Antibody binding at a helix-and-loop site on a YscE family protein

This site asks a binder to handle both signs of charge at once. Its helices carry lysine and arginine among amide, aromatic and small nonpolar side chains, while an adjoining loop is acidic. The target is a type III secretion system needle protein of the YscE family from an unclassified Paraburkholderia, possibly a single domain of it, and the binder was an antibody Fv. All structures and binding outcomes here were computed, and none was measured.

Target sequence: MTNDKPSTVARLTDLLQALHRCQEVIQSGSLATDGAQKSSMLSRIDELAREAHSLWPQGTEDADPEFLEIMRVKQAIQNLVVNCRASLAS

Starting design: VH: EVQLVESGGGLIQPGGSLRLSCAASGLTFSRSFMSWVRQAPGKGLEWVSVIDYDGNTNYADSVKGRFTISRDNSKNTLYLQMNSLRAEDTAVYYCARGPVTPDSWGQGTLVTVSS VL: DIQMTQSPSSLSASVGDRVTITCQASQDIAFNVNWYQQKPGKAPKLLIYDADGLHTGVPSRFSGSGSGTDFTFTISSLQPEDIATYYCQQRFGPPYTFGQGTRLEIK

The two are predicted to dock like this:
Amino acid sequence: MTNDKPSTVARLTDLLQALHRCQEVIQSGSLATDGAQKSSMLSRIDELAREAHSLWPQGTEDADPEFLEIMRVKQAIQNLVVNCRASLAS
Amino acid sequence: EVQLVESGGGLIQPGGSLRLSCAASGLTFSRSFMSWVRQAPGKGLEWVSVIDYDGNTNYADSVKGRFTISRDNSKNTLYLQMNSLRAEDTAVYYCARGPVTPDSWGQGTLVTVSS
Amino acid sequence: DIQMTQSPSSLSASVGDRVTITCQASQDIAFNVNWYQQKPGKAPKLLIYDADGLHTGVPSRFSGSGSGTDFTFTISSLQPEDIATYYCQQRFGPPYTFGQGTRLEIK
């Protein structure tokens, strides 16, 4: 019987989806004049970024198919974090 | 054990061309991101170019249009074609694995561009 | 292009000292910083990946921290073999630029 833990890719993909939902709220304009809501959203983004960062694999690399997929999701997450932060600052 | 061995460096006049090679072993080359990094004598590290496992490439602005990175997965070999060489291209050129963890570096090959 | 500004350019410290080198990115790069050690005549060696990950086989006196734009590399107790030049590199996206380097000497 296999252990029913989600893979690193699956966990990172869930975090990416959560960040996309954050991006949708930001892009909707619903936060535009509410500093408390912007601050709360920024805290949420930081929390997701730190959680994703804690899931980075240690050590093994290039020969592992999961490693390459992890790297693709990692890049997408980090791009989205940066973009969300930039949008909130404007 | 990953080994990267650069070759093809030498003395060339400005405007000349050289092709550098990097023979790789101990890795799954076809699935590796590969980079060139250079270091002018007495200076710091300068990233030059990367090729990912899908064959997508990127270059430093200082070499765009003059240098071309490529790979031959059947030979486990990375290449850097350098055209229109200038004095400021004088450096030790390192082959390195990965944009994520360039944990494997070659010993470098010296390119000197001088009249 | 993302510029990496490293401080200081050089420093001198005694064996046993805590050494701190900083790197500032010209934009938010999340955790995408590596730190390298380079000894004269040798290729660079990875010490820290993704801001705070210790590379396999690297002594625990080396550490990294930071996120966003401000990153710190620390040697908790300087050893004689740590004489080298240290570089940060952003890994957020190409061009994957390096800091200008920090030359570390023992007093």
């Amino acid at each position: 019987m296999t252990n029913d833990k989600p893979s690193t890719v699956a966990r990172l993909t869930d975090l990416l989806q959560a960040l996309h939902r954050c991006q949708e709220v930001i892009q909707s304009g619903s936060l535009a004049t509410d500093g408390a809501q912007k601050s709360s959203m920024l805290s949420r983004i930081d929390e997701l970024a730190r959680e994703a960062h804690s899931l980075w694999p240690q050590g093994t690399e290039d020969a592992d198919p999961e490693f390459l997929e992890i790297m693709r999701v990692k890049q997408a997450i980090q791009n989205l974090v940066v973009n969300c932060r930039a949008s909130l600052a404007s | 054990e990953v080994q990267l061995v650069e070759s093809g460096g030498g003395l060339i006049q400005p405007g000349g061309s050289l092709r550098l090679s990097c023979a790789a072993s101990g890795l799954t080359f076809s699935r590796s991101f590969m980079s060139w990094v250079r270091q002018a004598p007495g200076k710091g590290l300068e990233w030059v170019s990367v090729i990912d496992y899908d064959g997508n490439t990127n270059y430093a602005d200082s070499v765009k249009g003059r240098f071309t990175i490529s790979r031959d997965n059947s030979k486990n070999t990375l290449y850097l074609q350098m055209n229109s060489l200038r004095a400021e291209d004088t450096a030790v050129y390192y082959c390195a694995r990965g944009p994520v963890t360039p944990d494997s570096w070659g010993q470098g090959t010296l390119v000197t561009v001088s009249s | 292009d993302i510029q990496m500004t490293q401080s200081p350019s050089s420093l001198s410290a005694s064996v046993g000292d805590r050494v701190t080198i900083t790197c500032q990115a010209s934009q938010d790069i999340a955790f995408n910083v590596n730190w390298y050690q380079q000894k004269p005549g040798k290729a660079p060696k990875l010490l820290i990946y993704d801001a705070d990950g210790l590379h396999t086989g690297v002594p625990s006196r080396f550490s990294g921290s930071g996120s966003g734009t401000d990153f710190t590399f620390t040697i908790s107790s300087l050893q004689p073999e740590d004489i080298a030049t240290y570089y940060c590199q952003q890994r957020f996206g190409p061009p994957y630029t390096f800091g200008q380097g920090t030359r570390l000497e023992i007093k």

Numbering is sequential along each chain. Binder residues are marked heavy or light, and unmarked residues belong to the target. At the start, the heavy chain met the loop around E61 and D62, while the light chain spanned the helices from A49 and H53 to V82 and R85. Each variant was made from, and compared with, the best design so far, called the working design.

Heavy R97N + light F31V + light D52S was predicted to bind far more weakly. Heavy R97 in CDR-H3 had formed a salt bridge with D62, light F31 in CDR-L1 had rested against A49, R50 and H53, and light D52 in CDR-L2 had hydrogen-bonded to H53. All the replacements were smaller, and the variant could not be placed reliably on the target.

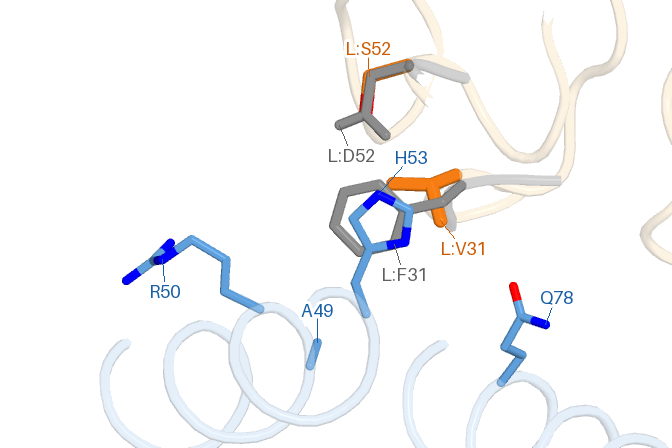
Light F31V and light D52S overlaid on the earlier pose near A49, R50, H53 and Q78, with old side chains gray, new ones orange and target residues blue. Each close-up shows one of several predicted models, with close polar atoms joined by dashes; the text counts only contacts that most of the models share.

With heavy R97N + light F31I + light Y49Q, computed binding went down sharply, and no dependable pose emerged. The charge facing D62 was again removed, along with the framework tyrosine that had hydrogen-bonded to Q58. Isoleucine kept light position 31 hydrophobic, but a branched chain may be a poor substitute for a flat ring beside H53.

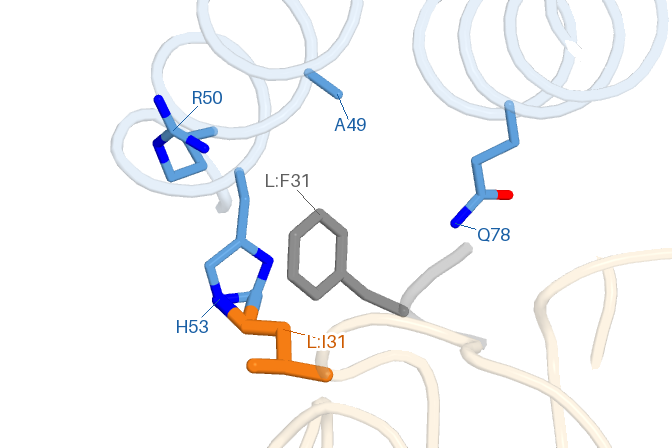
Light F31I with A49, R50, H53 and Q78.

Heavy R31K + heavy R97S + light F31R was predicted to diminish binding greatly. Heavy R31 in CDR-H1 had hydrogen-bonded to the A63 backbone and touched L68. Lysine preserved its charge, whereas serine gave up the charge facing D62, and the new light-chain arginine risked repulsion from R50. These remained possibilities, since the model found no trustworthy pose.

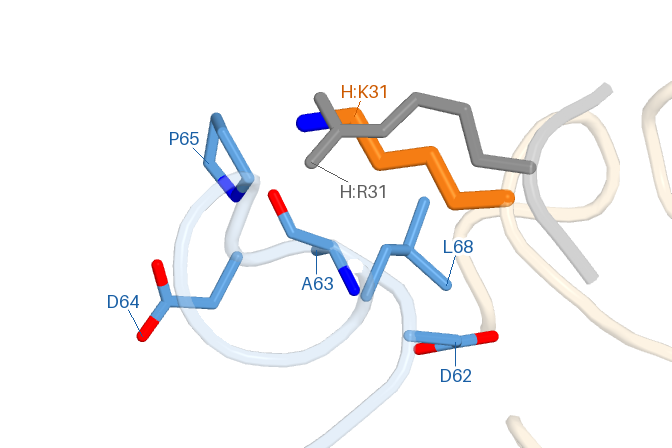
Heavy R31K superimposed on the earlier pose, beside D62, A63, D64, P65 and L68.

For heavy T101V + light D28E, computed binding went down. Valine matches threonine in shape but lacks its hydroxyl, and the CDR-H3 hydrogen bond to E61 disappeared. In CDR-L1, the longer glutamate still touched V82 but lost the aspartate's salt bridge with R85. Light R91 also came close to the like-charged K74. Any of these could have contributed.

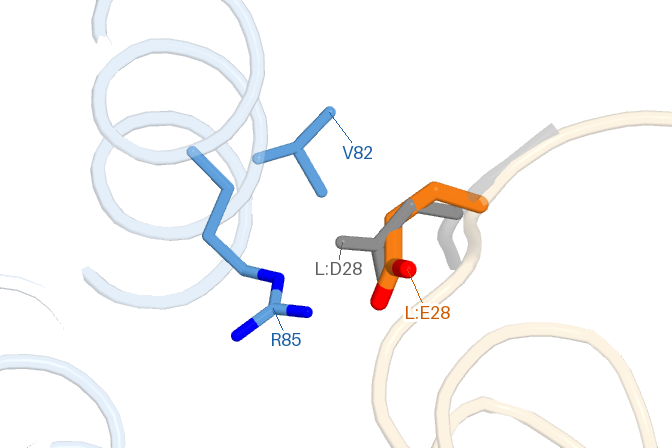
Light D28E beside V82 and R85.

Light D28R + light F31I was predicted to bind much more weakly. The pair put a positive charge where an acid had paired with R85 and removed the ring beside H53. Both plausibly hurt, though there was no reliable pose to inspect.

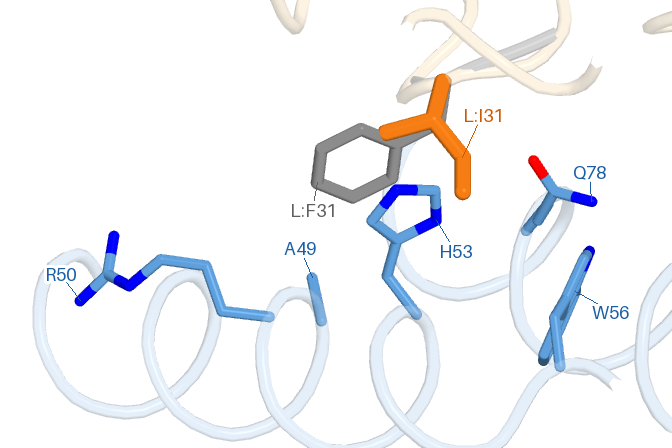
Light F31I overlaid on the earlier pose, with A49, R50, H53, W56 and Q78.

Light F31Y + light D50E + light F92W was predicted to boost binding, and it became the working design. Tyrosine kept a ring against A49 and H53, though it no longer touched R50. Glutamate in CDR-L2 retained the aspartate's salt bridge with K74 and contact with W56, while also reaching H53 and hydrogen-bonding to Q78. Tryptophan in CDR-L3 covered Q78, N79 and V82, as phenylalanine had. The glutamate's extra reach offered a reasonable explanation, but no mutation was tested alone.

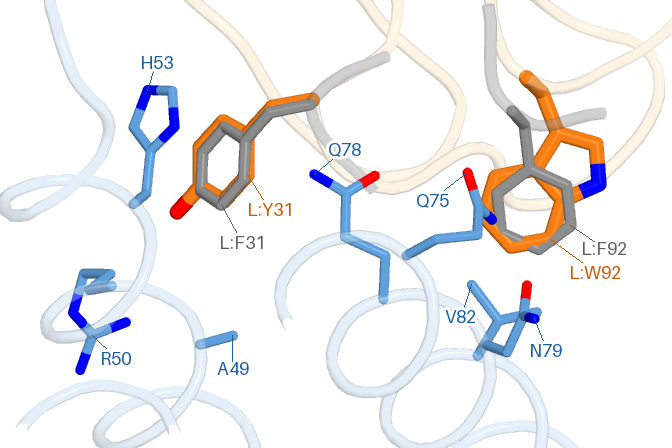
Light F92W and light F31Y among A49, R50, H53, Q75, Q78, N79 and V82.

Heavy R97K + light D28E + light R91I was predicted to bind more weakly. Lysine failed to maintain the bridge to D62 despite its charge, and the heavy T28 backbone lost a hydrogen bond to that residue. Light E28 kept the R85 bridge this time. Isoleucine removed the like-charge pairing with K74 but made no lasting contact. Arginine's length and broad guanidinium group may therefore have mattered at heavy position 97.

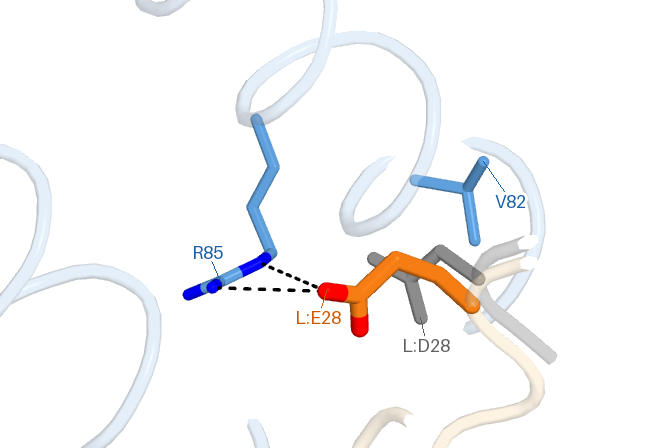
Light D28E with V82 and R85.

After heavy T28L + heavy R97D, computed binding went down steeply. Heavy T28 in CDR-H1 and heavy R97 had both held D62. Neither replacement engaged the target consistently, and the antibody adopted a different pose. An aspartate facing an acidic loop was a likely source of repulsion.

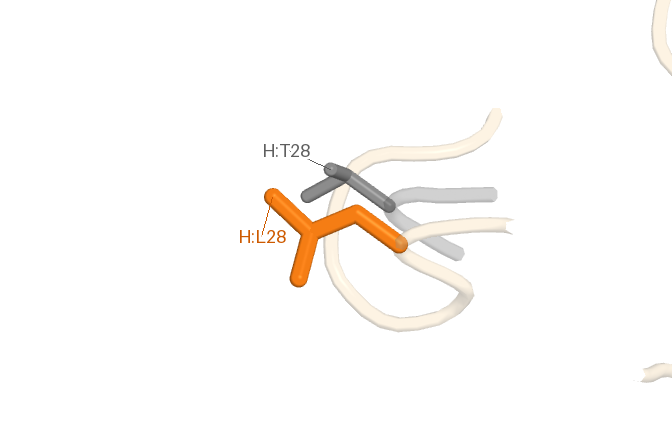
Heavy T28L, with the old binder laid onto the new pose and no target residue near enough to draw.

Light Y31Q + light G53A was predicted to diminish binding severely, leaving the pose unresolved. Glutamine removed the ring that had lain against A49 and H53, consistent with the earlier nonaromatic replacements. Light G53 in CDR-L2 had made no stable contact, although adding a methyl group could have strained its loop.

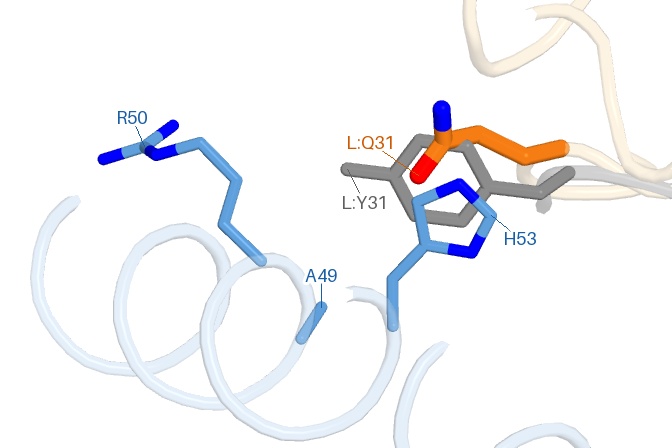
Light Y31Q placed on the earlier pose next to A49, R50 and H53.

Heavy L27Y + light Y49W was predicted to bind far more weakly. Heavy position 27 in CDR-H1 only grazed D62 with either side chain. Light Y49 had hydrogen-bonded to Q58 and the G59 backbone, whereas tryptophan lay against W56, P57 and Q58 without those bonds. Heavy R31 also lost a hydrogen bond to the D64 backbone. The larger ring apparently could not compensate for the tyrosine hydroxyl.

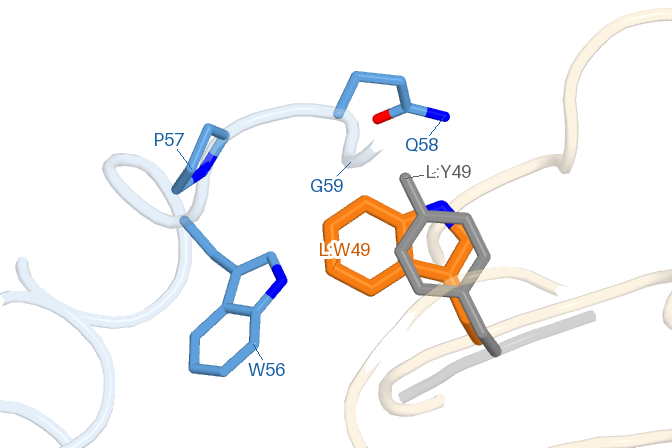
Light Y49W alongside W56, P57, Q58 and G59.

With light D52Q + light R91E, computed binding went down a long way, and no credible pose was found. Glutamine replaced the short acid that had hydrogen-bonded to H53. Reversing the charge near K74 looked attractive in isolation, but it added an acid to a region already served by light E50 and may have crowded negative charges together.

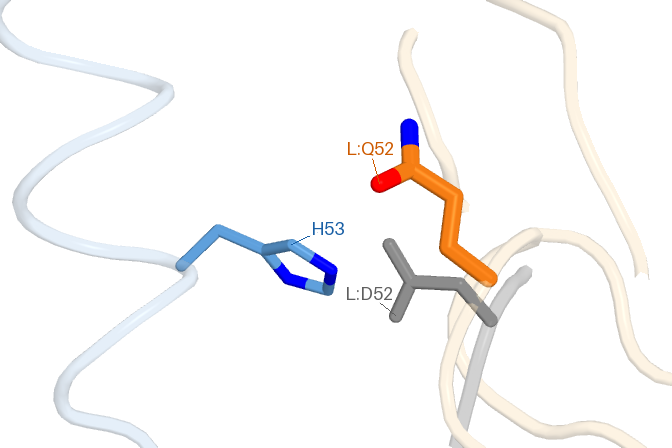
Light D52Q overlaid on the earlier pose beside H53.

Heavy R31N + heavy D54E + light E50Q was predicted to diminish binding greatly. Asparagine touched L68 but lost the arginine's hydrogen bonds to the D62 and D64 backbone. Heavy position 54 in CDR-H2 stayed out of steady contact. Light Q50 reduced the K74 salt bridge to a neutral hydrogen bond and lost the bond to Q78. The cost could have come from either chain.

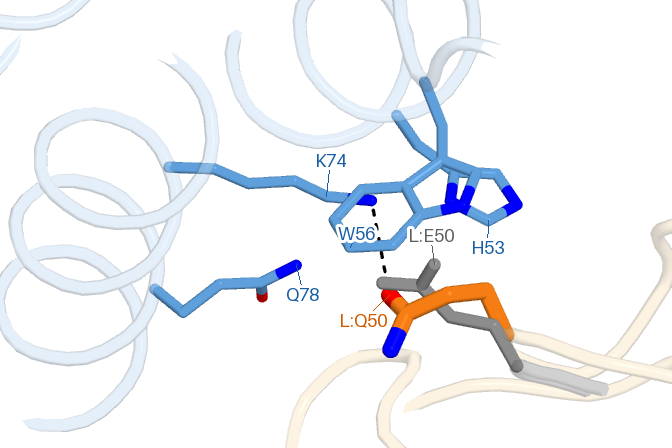
Light E50Q with H53, W56, K74 and Q78.

Heavy R31K + heavy V100K was predicted to bind more tightly and was carried forward as the working design. Heavy V100 in CDR-H3 had touched M71, while lysine there hydrogen-bonded to Q75 and, through its backbone, to E61. Heavy K31 traded the D62 and D64 contacts for packing and a backbone-to-backbone bond with A63. The pose shifted, bringing heavy F33 and heavy P99 against E61 and heavy Y53 against A63. Heavy T28 lost its bond to D62 and heavy R97 its salt bridge, so that bridge was dispensable in this arrangement. The improvement may have come from the closer fit around E61.

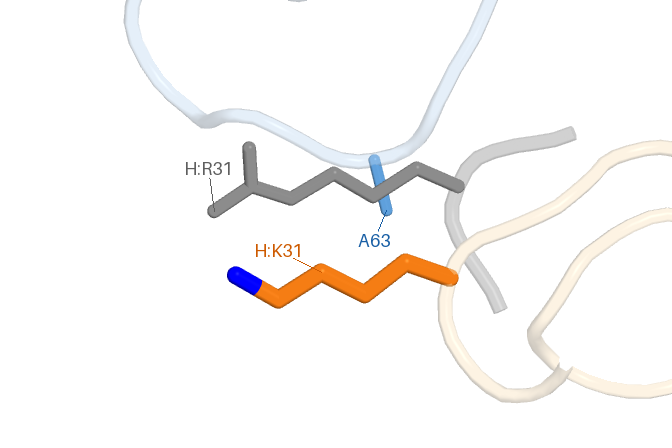
Heavy R31K near A63, with the old binder laid onto the new pose.

Light E50D + light G53K left computed binding about the same, and the working design stayed. Aspartate kept the K74 salt bridge but lost the glutamate's current hydrogen bond to W56. Light K53, where glycine had offered no contact, hydrogen-bonded to H53 and lay against W56. Meanwhile, heavy F33 lost its contact with E61 and heavy T101 a hydrogen bond to it. Gains and losses seemed to cancel.

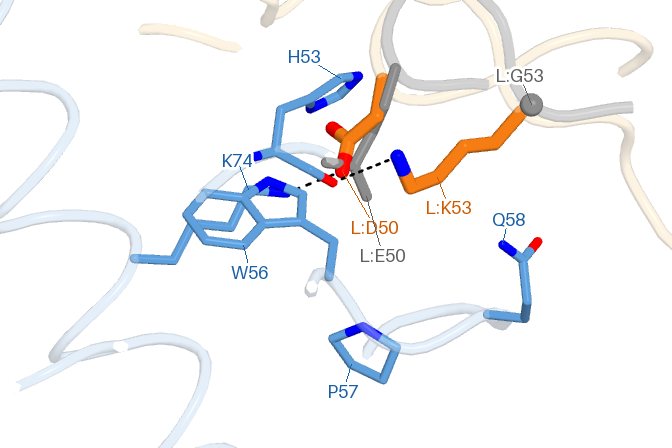
Light E50D and light G53K among H53, W56, P57, Q58 and K74.

Heavy R97T + light Y31F + light E50Q was predicted to bind more weakly. Threonine lost the arginine's contact with T60, and glutamine lost the bridge to K74. Phenylalanine touched A49 and R50 as well as H53, so the ring was an unlikely culprit. The pose shifted, and heavy F33, heavy P99 and heavy K100 lost contacts with E61.

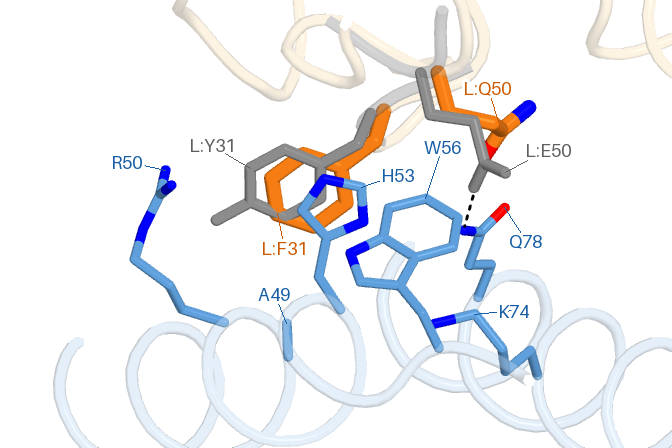
Light Y31F and light E50Q with A49, R50, H53, W56, K74 and Q78.

The best design overall carried heavy R31K + heavy V100K + light F31Y + light D50E + light F92W. It was predicted to bind far more tightly than the start, with moderate confidence in the modelled interface.

Final design: VH: EVQLVESGGGLIQPGGSLRLSCAASGLTFSKSFMSWVRQAPGKGLEWVSVIDYDGNTNYADSVKGRFTISRDNSKNTLYLQMNSLRAEDTAVYYCARGPKTPDSWGQGTLVTVSS VL: DIQMTQSPSSLSASVGDRVTITCQASQDIAYNVNWYQQKPGKAPKLLIYEADGLHTGVPSRFSGSGSGTDFTFTISSLQPEDIATYYCQQRWGPPYTFGQGTRLEIK

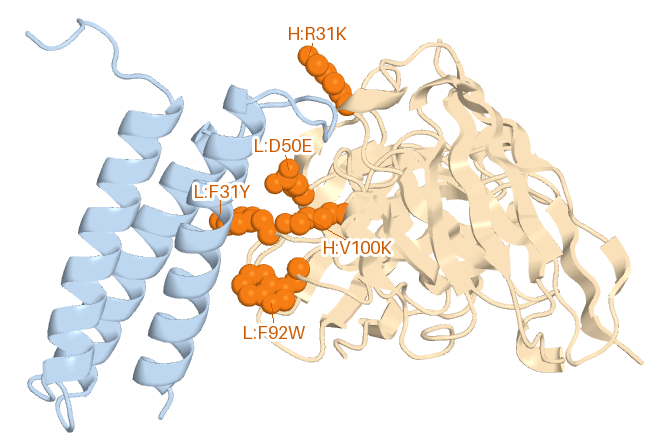
The final complex, with the target pale blue, the binder pale orange and side chains that differ from the start shown as orange spheres.

Because mutations always came in groups, the preferences at individual positions are inferences. On the helices, the predictions favored an aromatic ring at light 31 against H53, an acid at light 50 paired with K74, and aspartates at light 52 and light 28 for H53 and R85. A large aromatic at light 92 covered Q78 and V82, beside the hydrogen bond from light N32 to Q78.

Along the loop, they favored tyrosine at light 49 for Q58, threonine at heavy 101 for E61, and lysines at heavy 31 and heavy 100 for backbone bonds to A63 and E61, the latter also reaching Q75. Arginines were best kept at heavy 97, even without its salt bridge, and at light 91, which ended up paired with E61. The predictions argued against nonaromatic residues at light 31, neutralizing the partner of K74, putting positive charge opposite R85 or negative charge opposite D62, and trading the hydroxyls that met Q58 and E61 for hydrophobic bulk.